# Refining a minibinder against an ArnR1-like winged-helix protein

The target is an ArnR1-like winged helix-turn-helix domain-containing protein from Methanocella, and the sequence here may be just one domain of it.

Target sequence: MTSMSHGHDEPQEQLEHIFKCYCETGLTLATLAVVRRGASTISEARDNIASYTAEMMIVDEKKLARELEDLVRQGCVELKEGRYYITPKGKNLMFIMLKQWNKYVDAMNNLWGCYYGA

Starting minibinder, 69 residues: MSKEERRKKAKEKVKQIKEYAKENGVEVDNHFGSEGVFSSSLPMLKKLLKMQAFFLILKIAFSLLLSDD

Computed backbone of the complex, before any changes:
């Protein structure tokens, strides 16, 4: 941040920050969705995230561990005997995030057109 | 539709998305968190195509994850 200051960040830097936030949102949603399917170790969660996203989301285990620790702190996931379980709060969060994700995809397709077909 | 048919259809759609992006000079097979959408010198339109692919593929993945029970 250079000027007010940094409140005058270059538009490209603001766009990059926004897109990074959506990428992190995608990781949180994928993590919750995988743990919801059944109790997971960190390695199982990583493998399932990669598999279901067709290898687009291959997450370092340290980063995924930090994500899971944050979710436990928030009460969205429980850690029991090395396995992570989703809580009712976590399922509610997952649904909220999924709704927002689908709204963004729909808005993007309506404004820009879908280049990848229906 | 059976679970297997849903997974097969989803895989084919993901393949089509990746192929279309590649034909337009956009690679979507990236490690998440190791490269950002704007980490390359791609023109803005190609960056938008990469983002659209990312969100569409994740939407497909989430649909599969939620439908498997």
């Amino acid at each position: 941040m250079t000027s007010m200051s940094h409140g005058h960040d270059e538009p490209q830097e603001q766009l990059e920050h926004i897109f990074k936030c959506y990428c992190e949102t995608g990781l949180t949603l994928a993590t919750l969705a995988v743990v919801r399917r059944g109790a997971s170790t960190i390695s199982e969660a990583r493998d399932n995230i990669a598999s279901y996203t067709a290898e687009m989301m291959i997450v370092d285990e340290k980063k995924l561990a930090r994500e899971l620790e944050d979710l436990v702190r928030q009460g969205c996931v429980e850690l029991k005997e090395g396995r992570y379980y989703i809580t009712p709060k976590g399922k509610n969060l997952m649904f909220i995030m999924l709704k927002q994700w689908n709204k963004y995809v729909d808005a993007m397709n309506n404004l820009w057109g879908c280049y990848y077909g229906a | 539709m059976s679970k297997e048919e849903r997974r097969k259809k989803a895989k084919e759609k993901v393949k089509q998305i990746k192929e279309y992006a590649k034909e337009n000079g956009v690679e979507v097979d990236n490690h998440f968190g190791s490269e950002g959408v704007f980490s390359s010198s791609l023109p803005m339109l190609k960056k938008l195509l990469k983002m659209q692919a990312f969100f569409l593929i994740l939407k497909i993945a989430f649909s599969l994850l939620l439908s498997d029970d």

The site is mostly helical. Target residues L15, F19, Y22, W101, M108 and W112 offer a broad nonpolar surface, which continues past L29 and L98 to A33, V34 and Y52. Two target loops, around M56 and Y116, border it. The binder lays its second helix along this surface, flanked by its first helix and the connecting loop.

All structures, and all verdicts on whether a substitution helps, hurts or leaves binding alone, come from computation rather than measurement. Each round makes substitutions in the template, the best design so far, and is compared with it.

## Round 1: F32I/K59R

F32I/K59R ranks lower than the starting design, which remains the template. In the binder's loop, F32 originally rests against target C23, L27, M57 and K63, while K59 in the second helix touches target V105 and forms a salt bridge with D106. The variant has no reliable pose, so its contacts are unknown. Arginine preserves the charge, making loss of the aromatic ring the likelier, though unproven, cause.

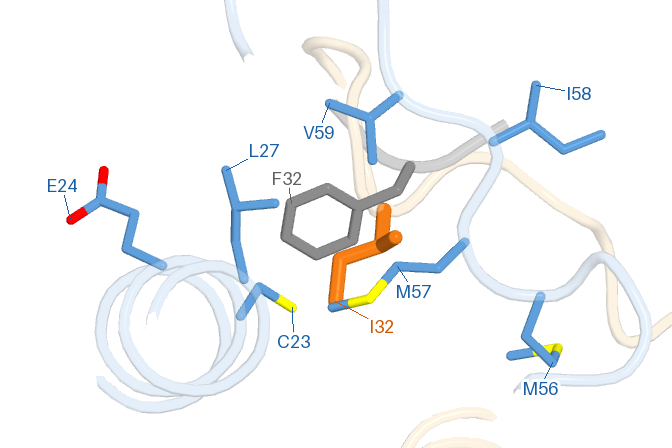
F32I beside target C23, L27, M57 and V59, with the old side chain gray, the new one orange and target residues blue. The close-ups each come from a single predicted structure, whose polar contacts are dashed; the description keeps to bonds found in a majority of the models.

## Round 2: A21M/L66Y

With A21M/L66Y, predicted affinity falls sharply, and the pair is dropped. Binder A21, in the first helix, lies against target Y116, and L66, at the end of the second, meets target M94 and L98. Both replacements are bulkier and might crowd their neighbors, but the modelled pose is too uncertain to tell.

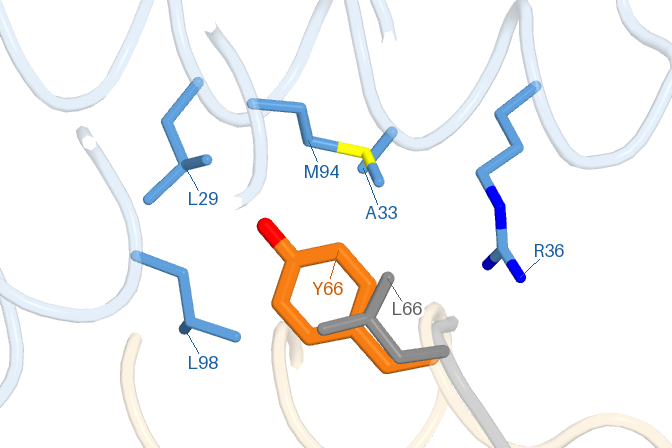
L66Y with target L29, A33, R36, M94 and L98.

## Round 3: H31Y/L49M/L65H

H31Y/L49M/L65H ranks much higher and becomes the template. In the binder's loop, H31 only grazes target M56, whereas Y31 packs against F19, C23 and M56 and makes a backbone-to-backbone hydrogen bond with M56. Binder M49 preserves leucine's contacts with target Y115 and Y116. Binder H65 loses its packing against target A33, V34 and R37, but keeps Y52 and hydrogen-bonds to R37 through its backbone.

The larger ring at 31 plausibly drives the gain by covering more nonpolar surface, although no variant isolates it.

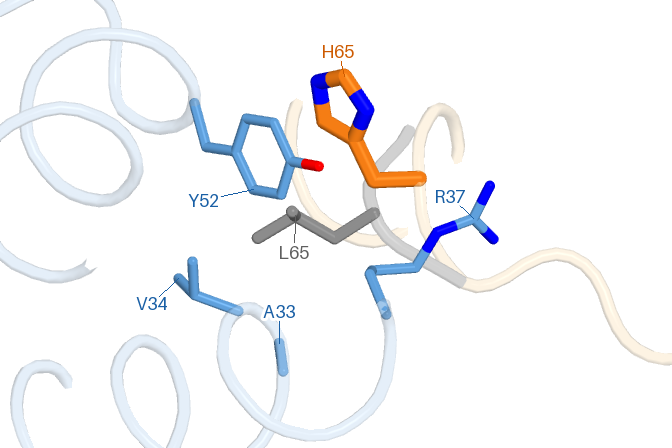
L65H with target A33, V34, R37 and Y52.

## Round 4: H65L/L66K

Predicted affinity rises with H65L/L66K, and both are carried forward. Restoring leucine at binder position 65 recovers target A33 and V34, and nearby binder residues A61 and L64 settle back onto target Y52. Binder K66 packs against target F95 and L98; lysine can do this with its hydrocarbon stem while its charge stays in water.

The recovered packing suggests that H65 was merely a passenger in the previous round.

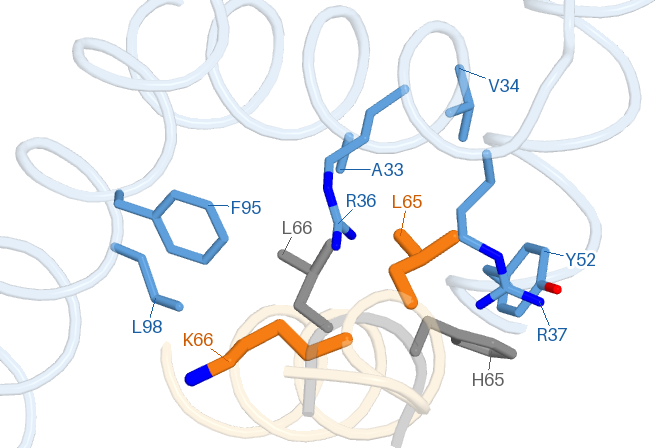
H65L and L66K with target A33, V34, R37, Y52, F95 and L98.

## Round 5: F55Y/L65Y

F55Y/L65Y ranks far lower and is set aside. Midway along the binder's second helix, Y55 keeps phenylalanine's contacts with target F19, Y22, W101, Y104 and M108. Binder Y65 loses target V34 and its backbone hydrogen bonds to R36 and R37, while binder L64 leaves target Y52.

Tyrosine may be too bulky at 65. Placing a hydroxyl in the nonpolar surroundings of 55 could also be costly, even with the contacts unchanged.

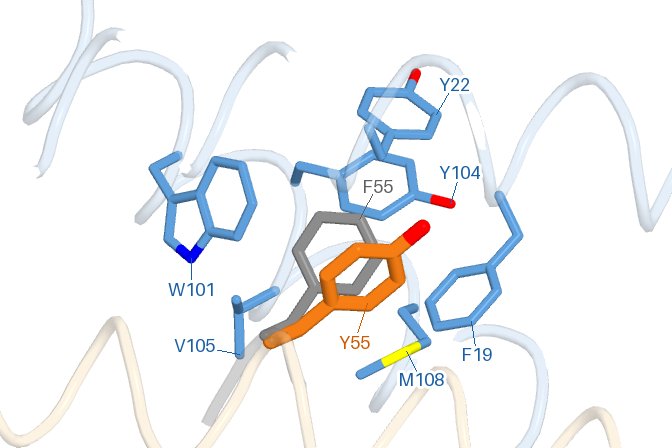
F55Y among target F19, Y22, W101, Y104, V105 and M108.

## Round 6: K13E/L45E/F62L

K13E/L45E/F62L ranks higher, making it the new template. Binder K13, in the first helix, barely reaches target A118, and E13 has no stable contact. In the second helix, E45 leans on target Y115 as leucine did. Binder L62 keeps target L29 and L98 and trades A30 for W101, while binder I57 picks up target T53.

The smaller leucine may let the helix seat better, and the glutamates make the binder more negative, but these contacts do not clearly explain the gain.

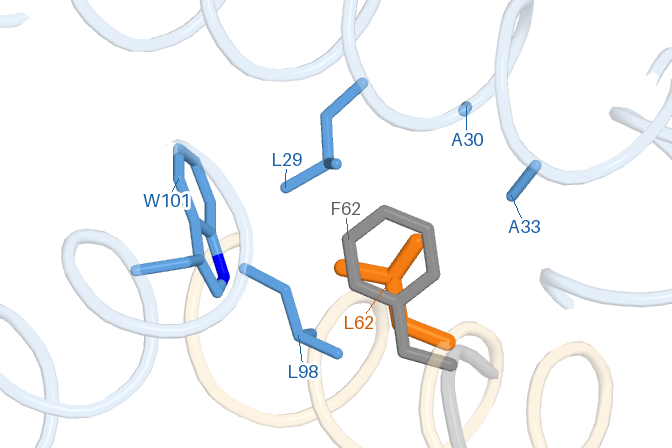
F62L with target L29, A30, A33, L98 and W101.

## Round 7: V14L/Q52M

Predicted affinity falls for V14L/Q52M, so the template stands. Either side chain at binder position 14 touches target A54. Binder Q52, however, both packs against target M108, C114 and Y116 and hydrogen-bonds to N109 and the backbone of G113 and Y115. M52 still packs, against target M108, W112 and Y116, but makes none of those bonds. This polar niche seems to favor an amide over a nonpolar side chain of similar size.

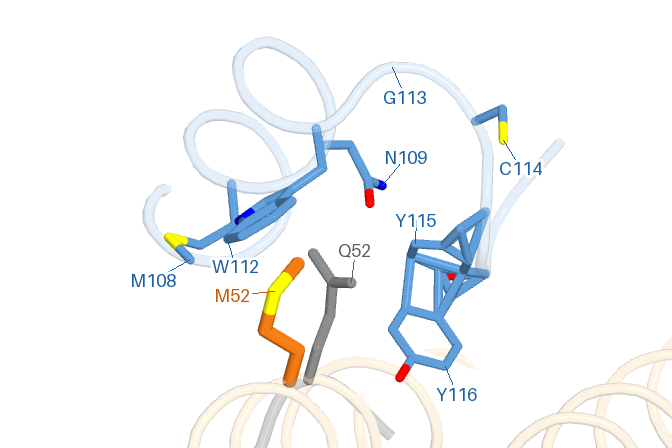
Q52M with target M108, N109, W112, G113, Y115 and Y116.

## Round 8: K18Y/V37P/K59R

K18Y/V37P/K59R ranks about level with the template and is not adopted. Binder Y18 retains lysine's hydrogen bond to the target A54 backbone and adds packing there. In the loop, P37 keeps target F19 but loses K20 and the backbone bond to E16, as proline has no amide hydrogen to donate. Binder R59 keeps target V105 and forms a salt bridge with D106. Small gains and losses may cancel.

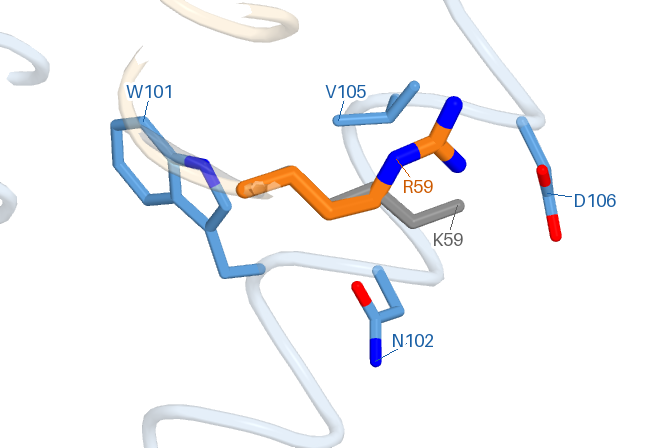
K59R with target W101, N102, V105 and D106.

## Round 9: D29Q/F32I/F55L

A steep fall in predicted affinity follows D29Q/F32I/F55L, which is discarded. Binder position 29 has little contact either way. Binder F32 packs against target C23, L27, M57 and V59, but I32 only brushes I58. Binder L55 keeps target F19 and Y22 and gains W112, yet loses W101, Y104, V105 and M108. The whole binder shifts, suggesting that one or both phenylalanine rings help hold it in place.

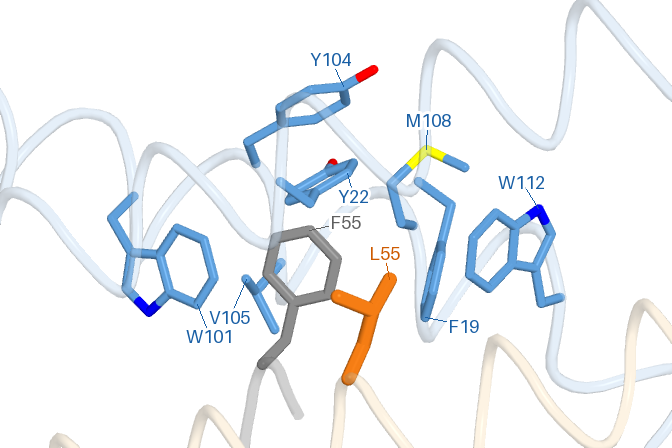
F55L with target F19, Y22, W101, Y104, M108 and W112.

## Round 10: D29Q/V37P/M44V

D29Q/V37P/M44V leaves predicted affinity essentially unchanged, and the template is kept. Binder Q29 only skims target E55 and M56. Binder P37 again gives up the bond to target E16, but packs against F19, K20 and C23. Near the start of the second helix, V44 keeps target Q12 and loses L15. These positions appear fairly tolerant, which makes D29Q an unlikely cause of the previous round's fall.

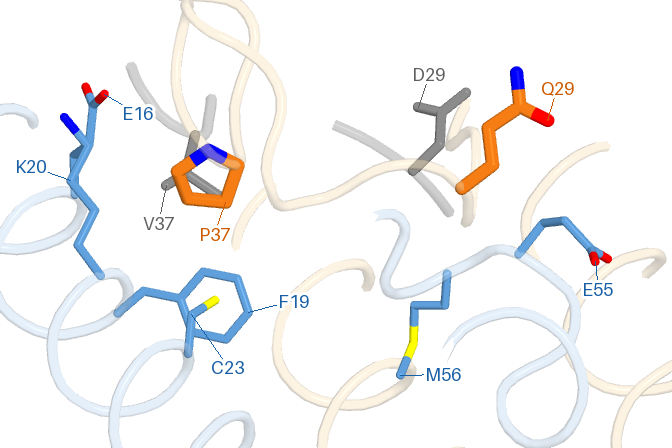
V37P and D29Q with target E16, F19, K20, C23, E55 and M56.

## Round 11: F32Q/M51V/L64V

F32Q/M51V/L64V ranks much lower and goes no further. Binder Q32 exchanges the ring's packing for a hydrogen bond to the target I58 backbone. In the second helix, V51 keeps target F19 but swaps L15 for W112, and the shorter V64 no longer holds Y52. A polar bond is probably poor compensation for the lost nonpolar cover, and valine's weak preference for helices may add to the cost.

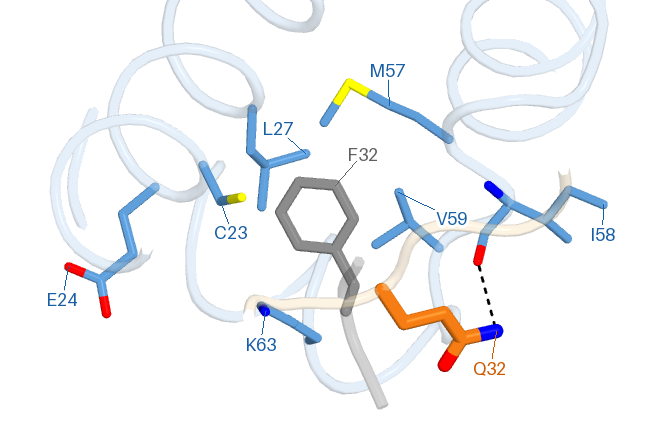
F32Q with target C23, L27, M57, I58, V59 and K63.

## Round 12: M49A/D69A

The M49A/D69A variant ranks lower, leaving the template in place. Binder M49 packs against target Y115 and Y116 and bonds to Y116 through its backbone; A49 has no lasting contact, and the pose shifts. The binder's last residue barely meets target R37 as either aspartate or alanine. Truncating 49 is therefore the more plausible cause, since a methyl group offers little to the two tyrosine rings.

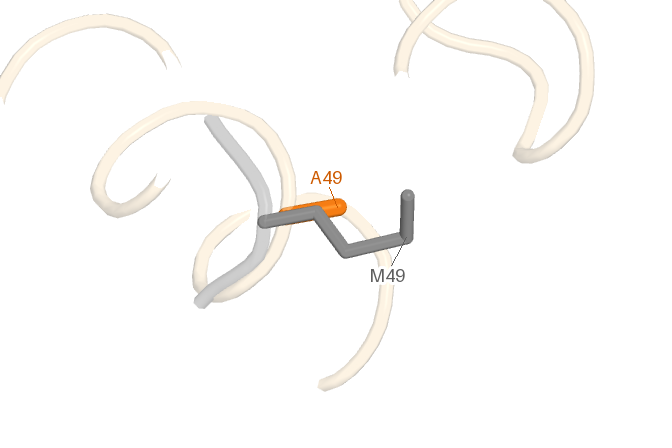
M49A, with the old binder laid onto the new pose and no target residue near enough to draw.

## Round 13: L48E/F55V

Predicted affinity drops heavily with L48E/F55V, and neither is retained. In the binder's second helix, L48 lies against target L15, W112 and Y115, but E48 keeps only L15. Of the aromatic cluster around binder F55, V55 touches just target Y22, and the binder moves. Both a charge on nonpolar surface and an underfilled pocket could contribute.

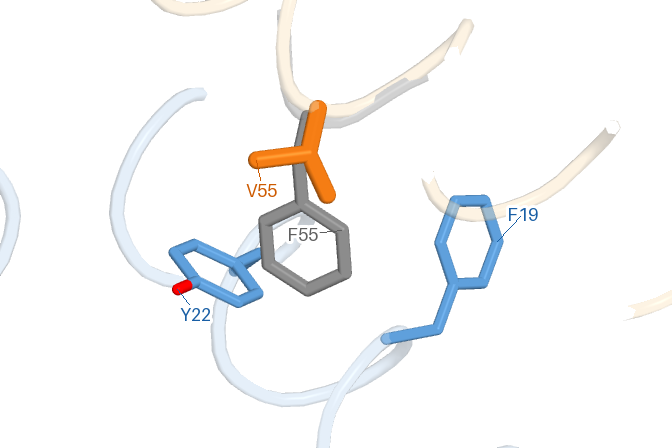
F55V with target F19 and Y22, the old binder laid onto the new pose.

## Round 14: Q52W/I57L/L58S

Q52W/I57L/L58S ranks far below the template and is rejected. Binder W52 packs only against target W112, with glutamine's hydrogen bonds gone. Binder L57 loses target T53 and scarcely reaches M56. Binder L58 contacts target G26, M57 and W101, whereas the small, polar S58 touches and hydrogen-bonds to Y22 instead. The pose shifts, and with polar and nonpolar contacts lost together, no single substitution can be blamed.

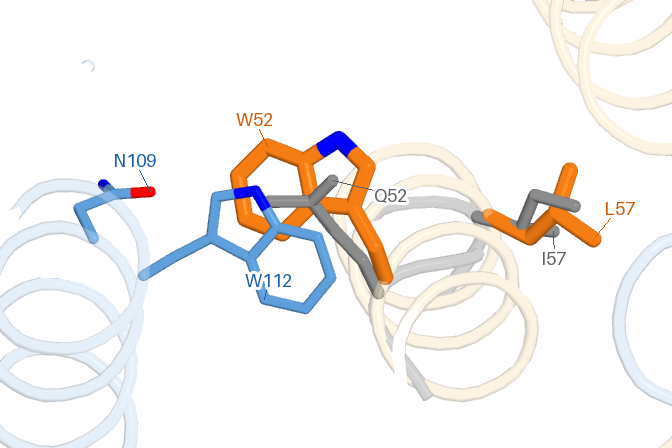
Q52W and I57L with target N109 and W112, the old binder laid onto the new pose.

## Round 15: K18L/K59A/D69E

For K18L/K59A/D69E, predicted affinity is much lower, so the template holds. Binder L18 cannot make the side-chain hydrogen bond to the target A54 backbone that both lysine and tyrosine supplied. Binder A59 barely reaches target V105, against which lysine and arginine both packed. Binder E69 stays marginal, near target R36. The pose shifts, perhaps because the lysines brace the edges of the interface.

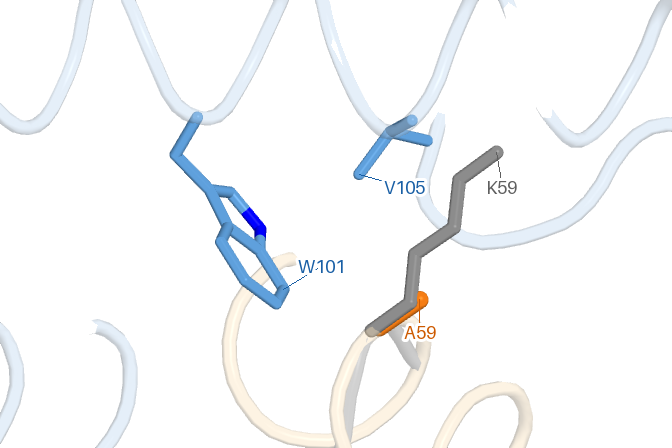
K59A with target W101 and V105, the old binder laid onto the new pose.

## Round 16: L48F/K66A/D69E

L48F/K66A/D69E ranks about the same as the template, which is retained. Binder F48 keeps target L15 and Y115 but loses W112. Binder A66 gives up target F95 and L98, while the backbone at this end of the helix gains hydrogen bonds to target R36 and R37, possibly offsetting that loss. Binder E69 makes no stable contact, and its tolerance here points to the lysine substitutions in the previous round's fall.

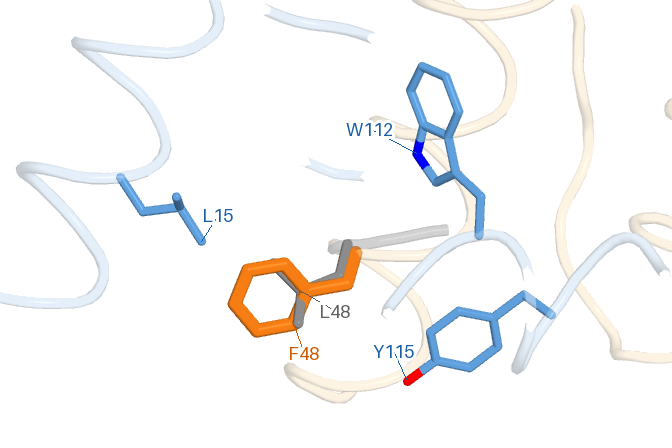
L48F with target L15, W112 and Y115.

## Round 17: V14A/F32I/M49L

Predicted affinity falls a long way with V14A/F32I/M49L, and the variant is dropped. In a shifted pose, binder A14 meets target M56 instead of A54. Binder I32 keeps target M57 and gains a backbone bond with I58, but loses C23, L27 and V59. Binder L49 loses target Y115 and Y116. Leucine did reach both in the starting design, so that loss may result from the shift.

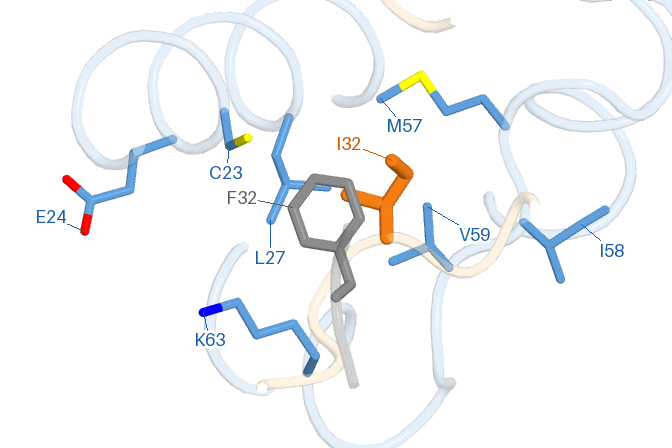
F32I with target C23, L27, M57, I58, V59 and K63.

## Round 18: F32L/L64H/L65H

F32L/L64H/L65H ranks much lower and is not kept. Binder L32 touches the same target residues as phenylalanine, though it may fill the space less well. Binder H64 loses target Y52, and H65 keeps Y52 but loses A33, V34 and R37. A design with H65 ranked well earlier, so the size of this fall probably also involves position 32 or 64.

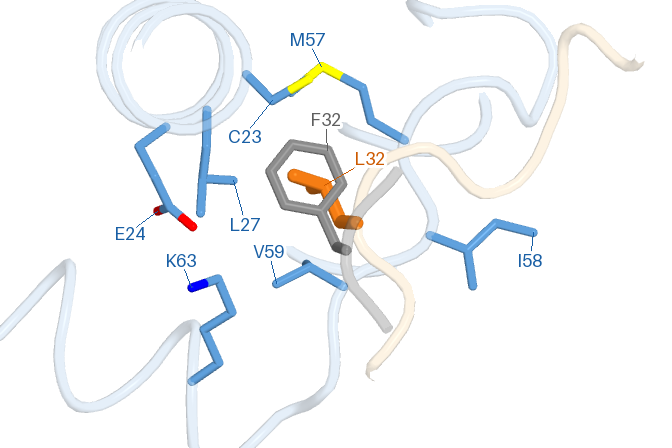
F32L with target C23, L27, M57, I58, V59 and K63.

## Round 19: L48F/M51Y

L48F/M51Y brings a large fall in predicted affinity, and the template is unchanged. Binder F48 now touches only target L15. One helical turn away, Y51 keeps target F19 but trades L15 for E16, while binder Y31 loses target F19 and binder M44 loses target L15. Because F48 was tolerated before, tyrosine at 51, or crowding between the two new rings, is the likelier problem.

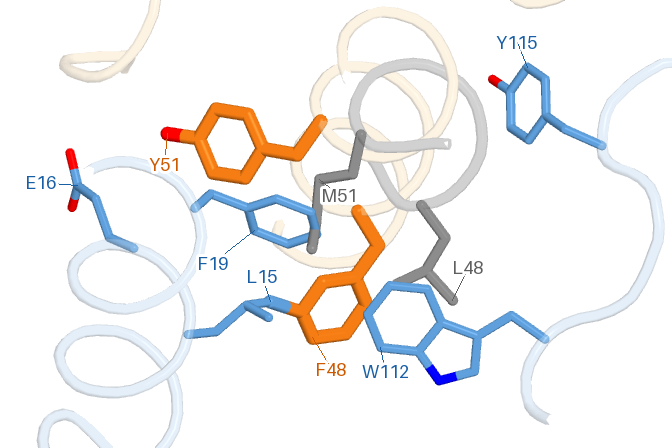
M51Y and L48F with target L15, E16, F19, W112 and Y115.

## The resulting design

The best design is the template from round 6, carrying K13E/H31Y/L45E/L49M/F62L/L66K, with position 65 back at leucine. It ranks far higher than the start, and its interface is modelled with confidence.

Final sequence: MSKEERRKKAKEEVKQIKEYAKENGVEVDNYFGSEGVFSSSLPMEKKLMKMQAFFLILKIALSLLKSDD

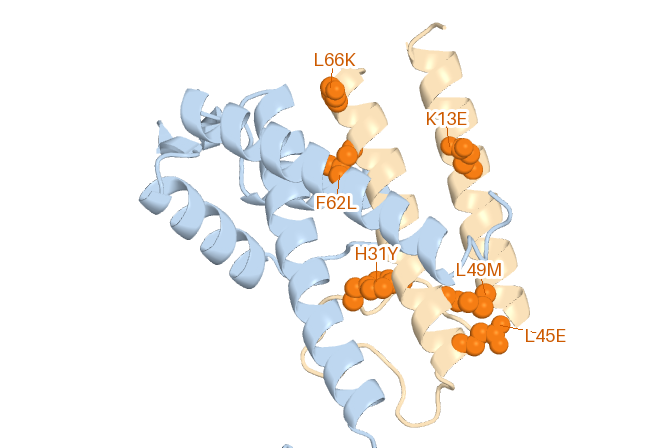
The final complex, with the target pale blue, the binder pale orange and side chains that differ from the start as orange spheres.

## What this target wants from a binder

The predictions favor a nonpolar helix face supported by aromatic loop residues. Binder F55 fills the target cluster around F19, Y22, W101 and Y104, and binder F32 covers target C23, L27, M57 and V59. Every variant replacing either ranks lower, though always alongside other substitutions. Binder Y31, which arrives with the largest gain, extends the cover over target F19, C23 and M56.

Along the helix, medium-sized nonpolar side chains are preferred: binder L48 and M51 over target L15, binder M49 against target Y115 and Y116, binder L58 and L62 beside target W101, and binder L64 and L65 around target Y52.

Polar groups are favored where they have partners or can reach water. That means glutamine at binder position 52 for target N109 and the neighboring loop backbone, a hydrogen-bond donor at 18 for target A54, and lysine or arginine at 59 near target V105 and D106. Binder positions 29, 37, 44 and 69 appear more forgiving.

The predictions argue against shrinking the phenylalanines, truncating 49, removing the amide at 52, putting polar side chains at 48 or 58, and fitting tyrosine into 51 or 65.